# Editing a helical minibinder against endoribonuclease YbeY

The binder covers a mixed surface on endoribonuclease YbeY: strands that carry hydrophobic side chains beside aspartates, bordered by helices and a glutamate-rich loop. All structures and outcomes here are computed predictions, with no affinity measurements behind them.

Target sequence: MQRRRRAQRKARRKKRKKKEKKKERKKAVNLLIDNRTDEPLTAELEDAIRRAAAEALRYEEFDEDCEISVSIVDNEEIREINRQFRSIDRATDVLSFPMLTFAEGEEAEVNENDEIVLGDIIISLERAKEQAEEYGHSLKREIAFLTAHSMLHLLGYDHMEPEEEAEMFRRQKEILLQAGFPRK

Starting binder sequence: SRYERLEERWRAAHQRHQRMLARLERRGGNVSPEYRTMIDFVKRIMDQVADRLSAEFGWTAEAALAQ

The predicted pose of the binder on its target:
Amino acid sequence: MQRRRRAQRKARRKKRKKKEKKKERKKAVNLLIDNRTDEPLTAELEDAIRRAAAEALRYEEFDEDCEISVSIVDNEEIREINRQFRSIDRATDVLSFPMLTFAEGEEAEVNENDEIVLGDIIISLERAKEQAEEYGHSLKREIAFLTAHSMLHLLGYDHMEPEEEAEMFRRQKEILLQAGFPRK
Amino acid sequence: SRYERLEERWRAAHQRHQRMLARLERRGGNVSPEYRTMIDFVKRIMDQVADRLSAEFGWTAEAALAQ
């Protein structure tokens, strides 16, 4: 499964590069962030989300203009979403809802600005704070980590098997290092 | 501003939902189960943002779409 998905992702990236060879330009990354908690999302945390997402795209060589939606929620809301759409009745730290399947013949969803819609990232700020304290990380670093993890899911990675999980974790660590959030 | 961010978020979700419904109709319902689930998810997000816009700013989808 992972090897087939990787091959499909590679073929898709080559096809996209061929379409863009006429003129090289800066790609647009439209990150739509909605904070649904009662707690302000600081400029520092918003920057962490934006930098982690941008680096994940660069690292994975995703060169298309894209739209990404990010919802910041609490444990109660992410539990409800998890229950409703994943049939798992418990809180979690992050959920990813990819729009791309990377299936052969897939029609990519494109918005009115000609940006590919990658999908949604749902982050529990409450859970992120708990994990940052538990792991001895800054909240900024934890938010960047969750964002990078979810971005890899939006880009077609899966961790159903231990080998896939190890590969995703390795890529996440490199993305975070390059985005300016190394492990302490 | 908060209003502008919420309205942008709603409009993106609404337009995305409309495009996905159009694709579903164009294909005669021949889409993956994952695509159908995603339509429902996008609608949930759209409705949640609309509820907040309405509650906080007296906003309505009807007025927004008239523009």
């Amino acid at each position: 499964m992972q090897r087939r998905r990787r091959a499909q992702r590679k073929a898709r990236r080559k096809k996209r590069k061929k379409k863009e060879k006429k003129k090289e330009r800066k790609k647009a990354v439209n990150l739509l962030i909605d904070n649904r908690t009662d707690e302000p999302l600081t400029a520092e945390l918003e920057d962490a989300i934006r930098r982690a997402a941008a680096e994940a795209l660069r690292y994975e060589e995703f060169d298309e203009d894209c739209e990404i939606s990010v919802s910041i929620v609490d444990n109660e809301e992410i539990r409800e979403i998890n229950r409703q759409f994943r049939s798992i009745d418990r809180a979690t730290d992050v959920l990813s809802f990819p729009m791309l399947t990377f299936a052969e013949g897939e029609e990519a969803e494109v918005n009115e600005n000609d940006e590919i819609v990658l999908g949604d990232i749902i982050i529990s700020l409450e859970r992120a704070k708990e994990q940052a304290e538990e792991y001895g990380h800054s909240l900024k670093r934890e938010i960047a980590f969750l964002t990078a993890h979810s971005m890899l899911h939006l880009l077609g990675y899966d961790h159903m098997e231990p080998e896939e999980e190890a590969e995703m974790f390795r890529r996440q660590k490199e993305i975070l290092l390059q985005a300016g959030f190394p492990r302490k | 501003s908060r209003y502008e961010r919420l309205e942008e978020r709603w409009r993106a979700a609404h337009q995305r939902h409309q495009r996905m419904l159009a694709r579903l109709e164009r294909r005669g319902g021949n889409v993956s189960p994952e695509y159908r689930t995603m339509i429902d998810f996008v609608k949930r997000i759209m409705d949640q943002v609309a509820d907040r816009l309405s509650a906080e700013f007296g906003w309505t989808a009807e007025a927004a779409l008239a523009q």

The 67-residue binder meets this surface with two helices. Each variant is made from the running best, initially the starting design, and compared with it. All edits are in the binder.

## 1. R19H

R19H is computed to be strongly unfavorable. On binder helix 1, R19 forms a salt bridge with target E109, hydrogen-bonds to the V110 backbone and rests against N111. Histidine is shorter and mostly neutral, so it probably cannot engage this acidic loop as well, and the variant has no reliable pose.

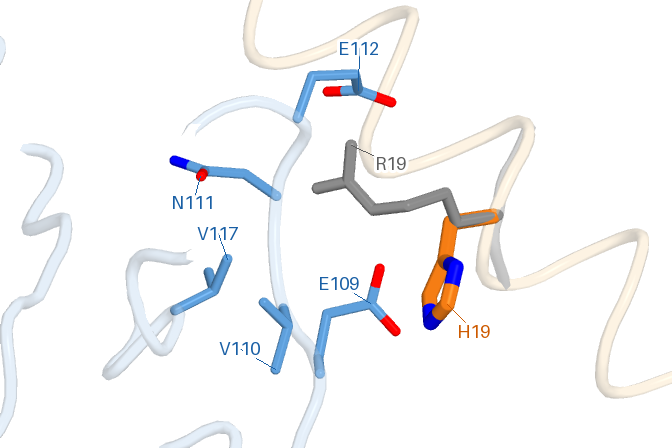
R19H is overlaid on the earlier pose, with the old side chain gray, the new one orange, and target residues including E109, V110 and N111 blue. Dashes in these pictures mark polar contacts in a single prediction; the text follows the consensus of the predictions, so the two can differ.

## 2. R9E

R9E comes out far behind in the prediction. Binder R9, on helix 1, lies against target L32 and D34, hydrogen-bonds to S71 and pairs with D120. The variant cannot be placed with confidence, plausibly because the two aspartates repel glutamate.

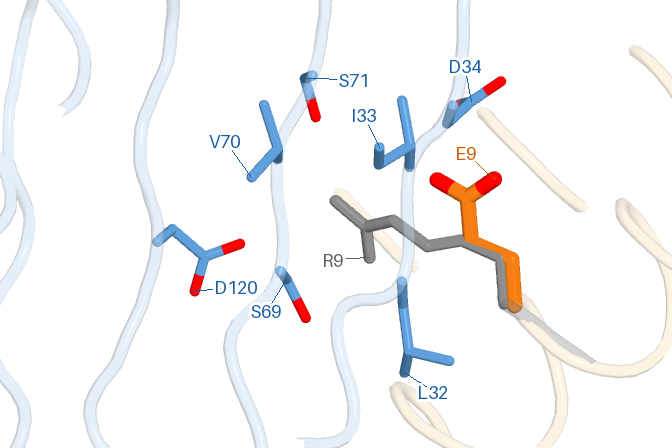
R9E is overlaid on the earlier pose near target L32, D34, S71 and D120.

## 3. R2A and R19K

Together, R2A and R19K are predicted to be severely damaging. Binder R2, early in helix 1, only grazes target N35, whereas R19 is closely engaged with the E109 loop. No dependable pose emerges. Lysine keeps the charge but may lack arginine's reach and hydrogen-bonding geometry, although neither edit is tested alone.

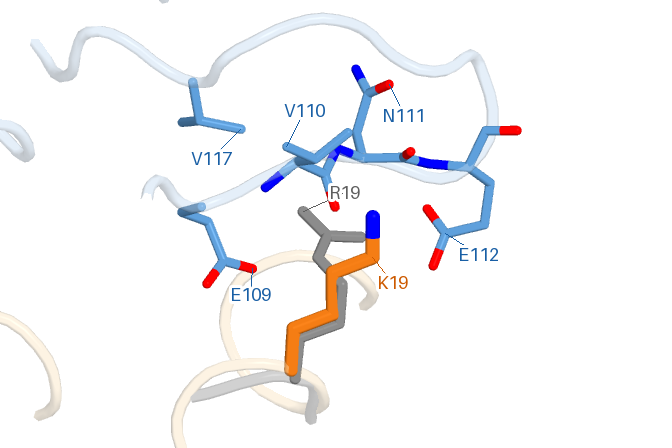
R19K is overlaid on the earlier pose beside target E109, V110 and N111.

## 4. Q15K and R16M

The variant with Q15K and R16M is far inferior by the score. On helix 1, Q15 touches target E112, while R16 lies along target M99 and V117 and forms a salt bridge with D120. Methionine could preserve the packing but not the charge pair. That may explain the uncertain docking, though Q15K could contribute.

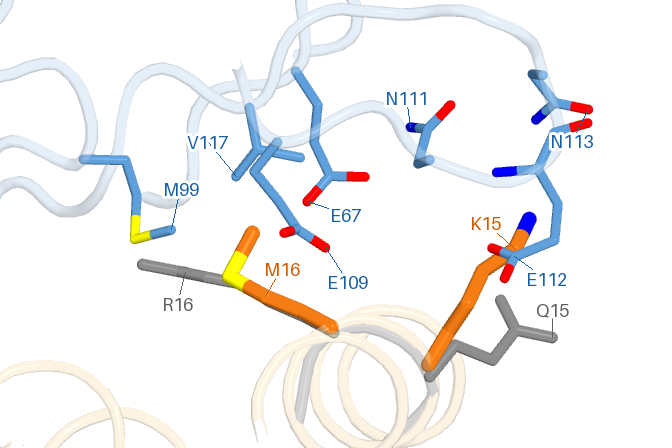
Q15K and R16M are overlaid on the earlier pose among target M99, E112 and V117.

## 5. R9M and F41L

Combining R9M with F41L is computed to be highly unfavorable. Binder F41, on helix 2, nestles among target F85, F97, I122 and D120. Leucine offers this largely hydrophobic patch less surface, and methionine gives up the polar contacts of binder R9. The pose is unreliable, and this variant cannot separate the two effects.

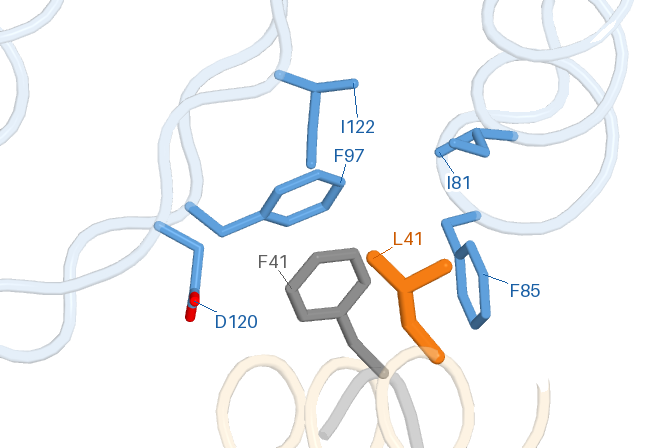
F41L is shown with target I81, F85, F97, D120 and I122.

## 6. Q15H and R23Q

Q15H with R23Q falls far behind in the prediction. Binder R23, further along helix 1, leans on target E107 and hydrogen-bonds to its backbone. The shorter glutamine may not reach, and histidine may fit less well against target E112. Either could account for the lack of a convincing pose.

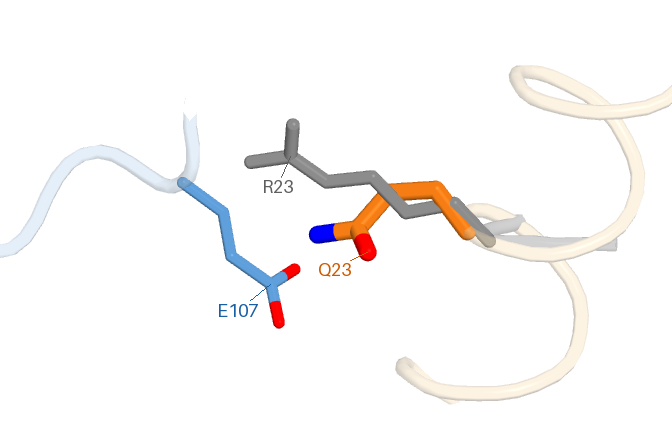
R23Q is overlaid on the earlier pose next to target E107.

## 7. R16V and F41L

R16V plus F41L is predicted to be very damaging. Valine cannot reproduce the salt bridge from binder R16 to target D120, and leucine removes the ring facing target F85 and F97. Both helices plausibly lose support, and no trustworthy complex results.

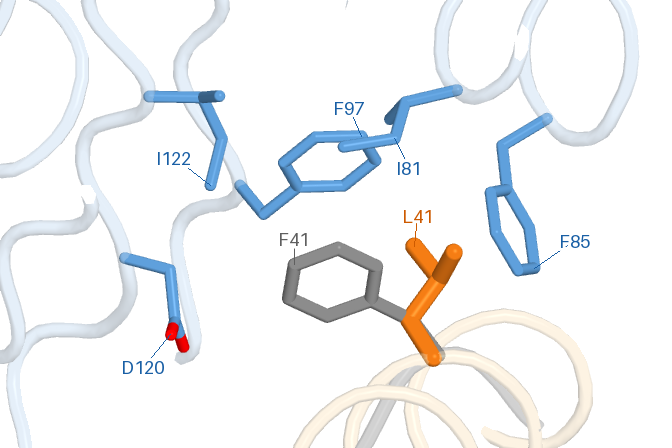
F41L is overlaid on the earlier pose amid target F85, F97 and I122.

## 8. R16E and F41Y

By the score, the pairing of R16E and F41Y is greatly inferior. Glutamate puts a negative charge where binder R16 pairs with target D120, while tyrosine adds a hydroxyl by target F85, F97 and I122. Repulsion or the cost of burying that hydroxyl could explain the unsettled pose.

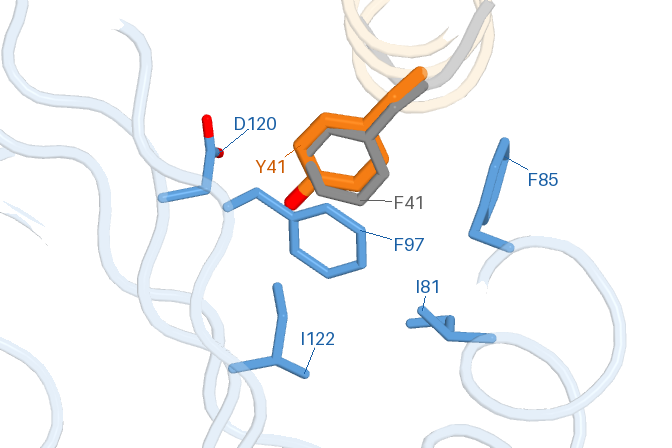
F41Y is overlaid on the earlier pose amid target F85, F97, D120 and I122.

## 9. F41V and R52W

F41V and R52W are jointly computed to be strongly unfavorable. On helix 2, R52 forms a salt bridge with target D34, hydrogen-bonds to the N35 backbone and lies against the like-charged R36. Tryptophan forfeits the salt bridge, and valine probably underfills the space binder F41 occupies. The variant docks unreliably, and either edit may be responsible.

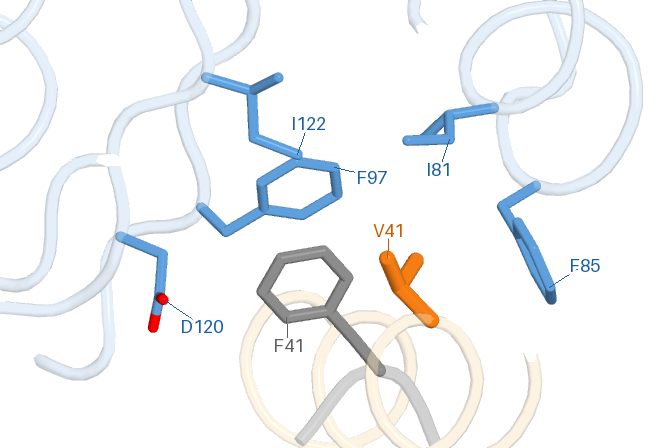
F41V is shown with target I81, F85, F97 and I122.

## 10. R9H and R16D

With R9H and R16D, the design comes out far behind in the prediction. Both original arginines pair with target D120. Replacing them with a mostly neutral ring and an acid likely spoils that charge match, and no pose is well supported. The starting design remains the running best.

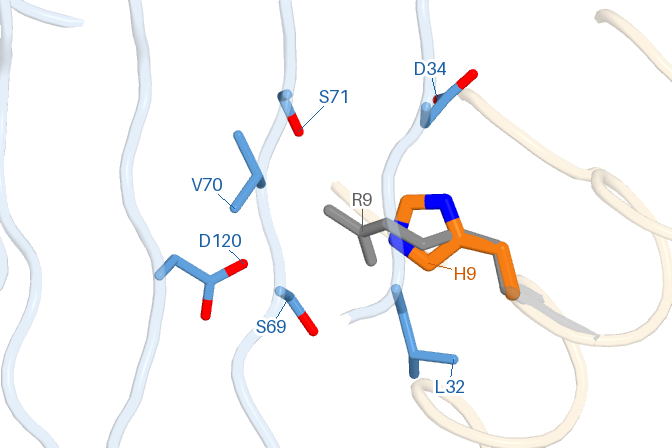
R9H is overlaid on the earlier pose near target L32, D34, S71 and D120.

## 11. R9L

R9L is predicted to be highly advantageous and is carried forward into the running best. Leucine gives up arginine's bonds to target S71 and D120 but keeps the packing against L32 and D34 and adds I33. Elsewhere, binder T37 gains contact with target F85, and binder R19 loses its hydrogen bond to target V110.

A compact hydrophobic side chain appears to suit this strand, perhaps because it avoids partly burying a charge. The earlier R9M says little about this, since it comes with F41L.

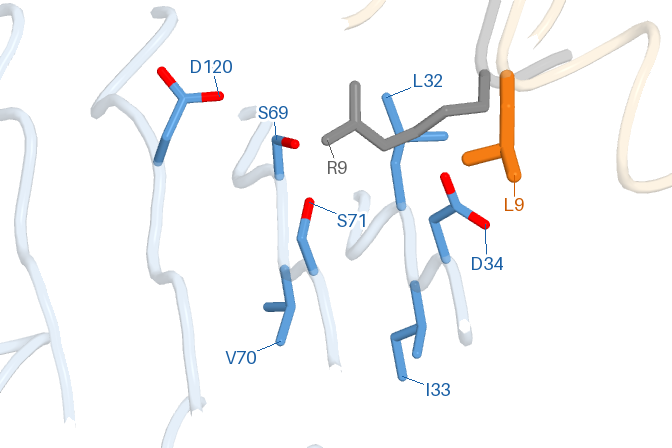
R9L is shown with target L32, I33, D34, S71 and D120.

## 12. R5I

R5I is far inferior by the score. Binder R5, on helix 1, forms a salt bridge with target E46, which isoleucine cannot make, and the variant has no credible placement. Although only one turn from binder L9, this position seems to need a charge partner for the target.

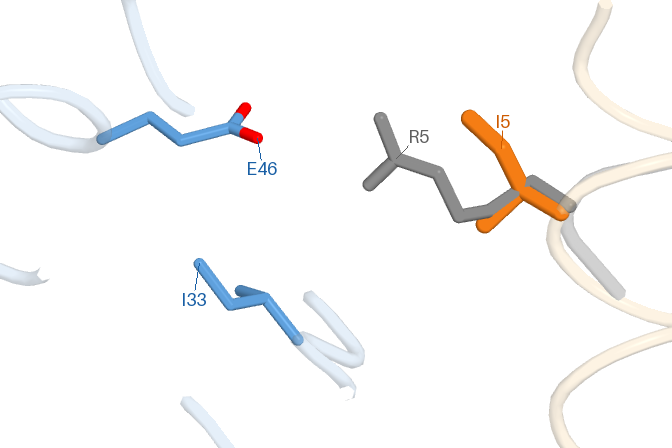
R5I is overlaid on the earlier pose beside target I33 and E46.

## 13. F41K

F41K is computed to be very unfavorable. Lysine might in principle pair with target D120, but the other neighbors of binder F41 are the target's hydrophobic F85, F97 and I122. Losing the ring and burying a charge there probably explain why the docking becomes uncertain.

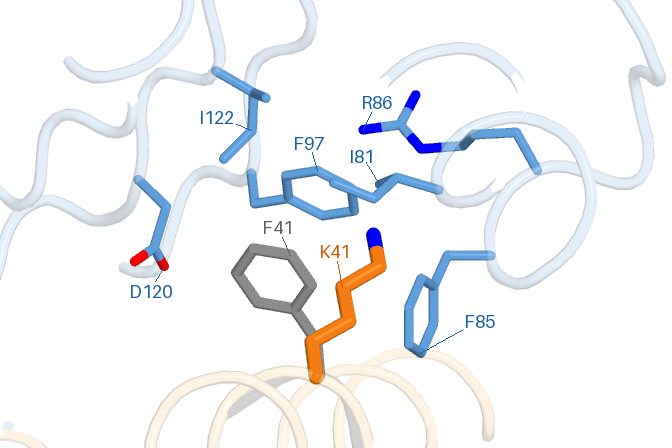
F41K is overlaid on the earlier pose amid target F85, F97, D120 and I122.

## 14. Q48G

Q48G is predicted to be tolerated, about level with the running best, which stays unchanged. On helix 2, Q48 lies against target R36 and hydrogen-bonds to it. Glycine hardly reaches that residue, while binder A12 picks up contact with target L32. The glutamine's contacts therefore look dispensable.

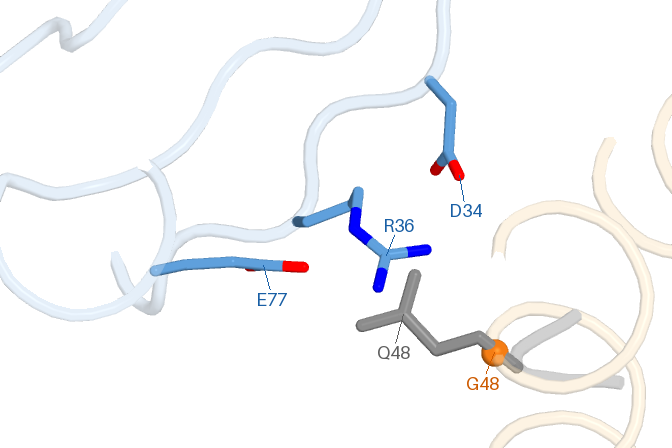
Q48G is shown with target D34, R36 and E77.

## 15. Q48W

Q48W lands far behind in the prediction. Losing the hydrogen bond to target R36 is unlikely to be the cause, since glycine loses it too. More plausibly the bulky indole crowds the interface, though there is no reliable pose to confirm this.

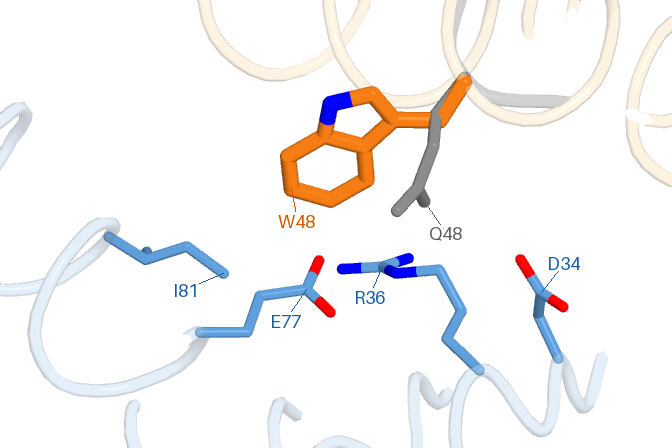
Q48W is overlaid on the earlier pose near target D34, R36, E77 and I81.

## 16. F41L

F41L alone is predicted to be severely damaging. Where phenylalanine sits among target F85, F97, D120 and I122, leucine holds no consistent contact. The binder shifts, and its R5, E8 and T37 lose their respective contacts with target E46, L32 and F85. The ring seems to seat the whole binder in a way that hydrophobicity alone does not.

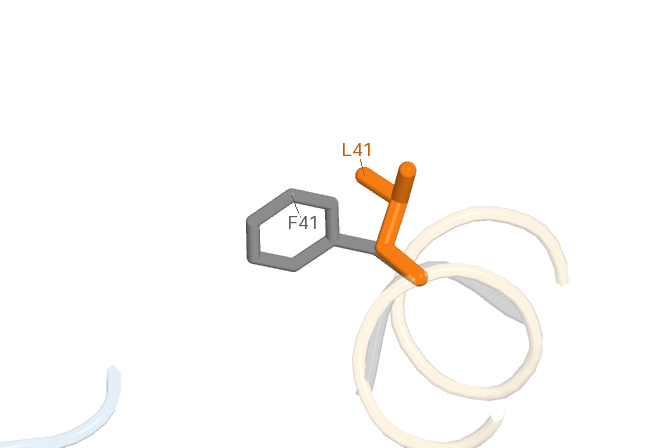
F41L is shown with the old binder overlaid on the new pose and no target residue near enough to draw.

## 17. R44T and Q48G

R44T with Q48G comes out ahead in the prediction, and both edits join the running best. On helix 2, R44 forms salt bridges with target E77 and E80, hydrogen-bonds to Q84 and touches F85. Threonine keeps only the F85 contact, and G48 merely brushes target R36. Binder R23 gains packing against target F102.

Q48G alone changes little, which points toward R44T or the combination, but R44T is not tested separately. The local contacts, mostly losses, do not explain the gain.

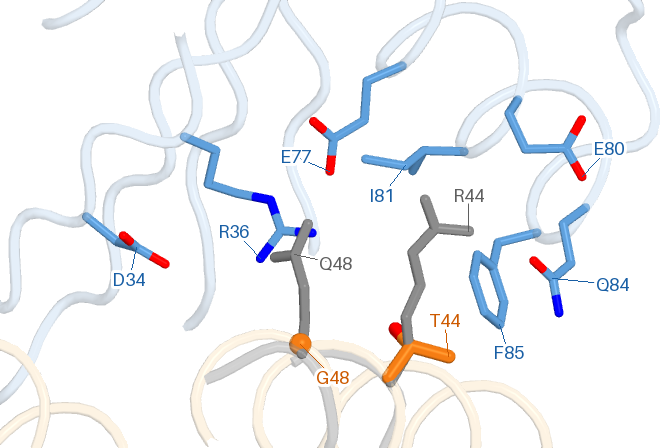
R44T and Q48G are shown with target R36, E77, E80, Q84 and F85.

## 18. Q15A and I45L

Q15A with I45L is computed to be roughly neutral, and neither edit is kept. Alanine loses most of glutamine's contact with target E112. On helix 2, I45 only skims target S69 and D120, and leucine adds equally faint contacts with R36 and S71. Binder R23 loses its packing against target F102. Both edited positions appear peripheral, unless their effects cancel.

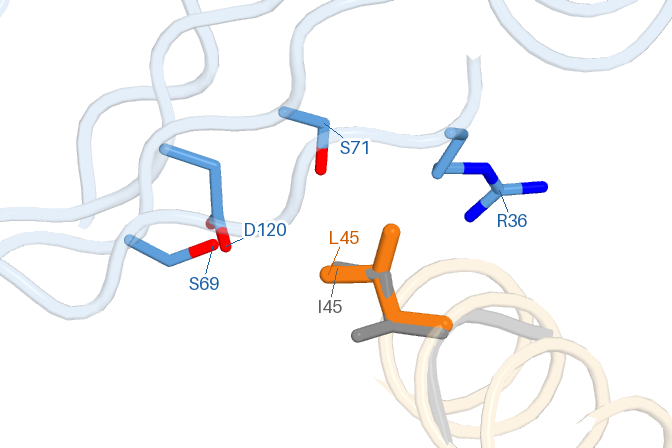
I45L is shown with target R36, S69, S71 and D120.

## The final design

The best design of the series carries R9L, R44T and Q48G. It is far superior to the start by the score, and its interface is predicted with confidence.

Final binder sequence: SRYERLEELWRAAHQRHQRMLARLERRGGNVSPEYRTMIDFVKTIMDGVADRLSAEFGWTAEAALAQ

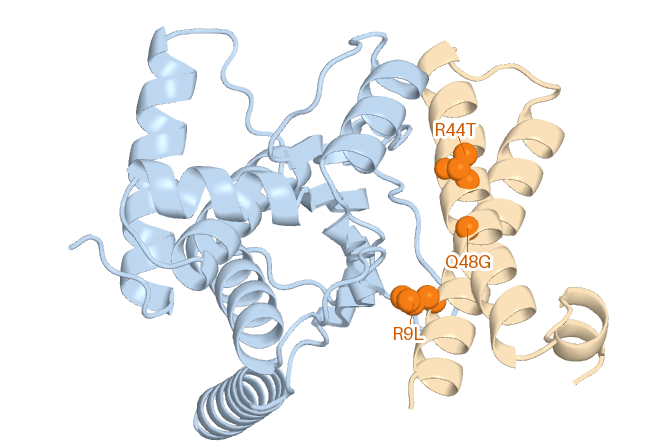
The final complex shows the target in pale blue and the binder in pale orange, with orange spheres marking side chains that differ from the start.

## What this target wants from a binder

The predictions favor two hydrophobic anchors: leucine at binder position 9, against the target's L32–D34 strand, and phenylalanine at 41, among target F85, F97 and I122. Binder M20 and M38 also cover target M99, though neither is varied.

Around these anchors, they favor arginines facing acids: binder R5 with target E46, and binder R19 with target E109 and E112. Binder R16 and R52 pair with target D120 and D34, and binder R23 with target E104, but the evidence for these three comes only from combined edits. Small residues suit binder positions 44 and 48 when introduced together.

The changes to avoid, by these predictions, are replacing the ring at binder position 41, placing an acid near target D34 and D120, removing the arginine at binder position 5 or 19, and putting a side chain as bulky as tryptophan at 48.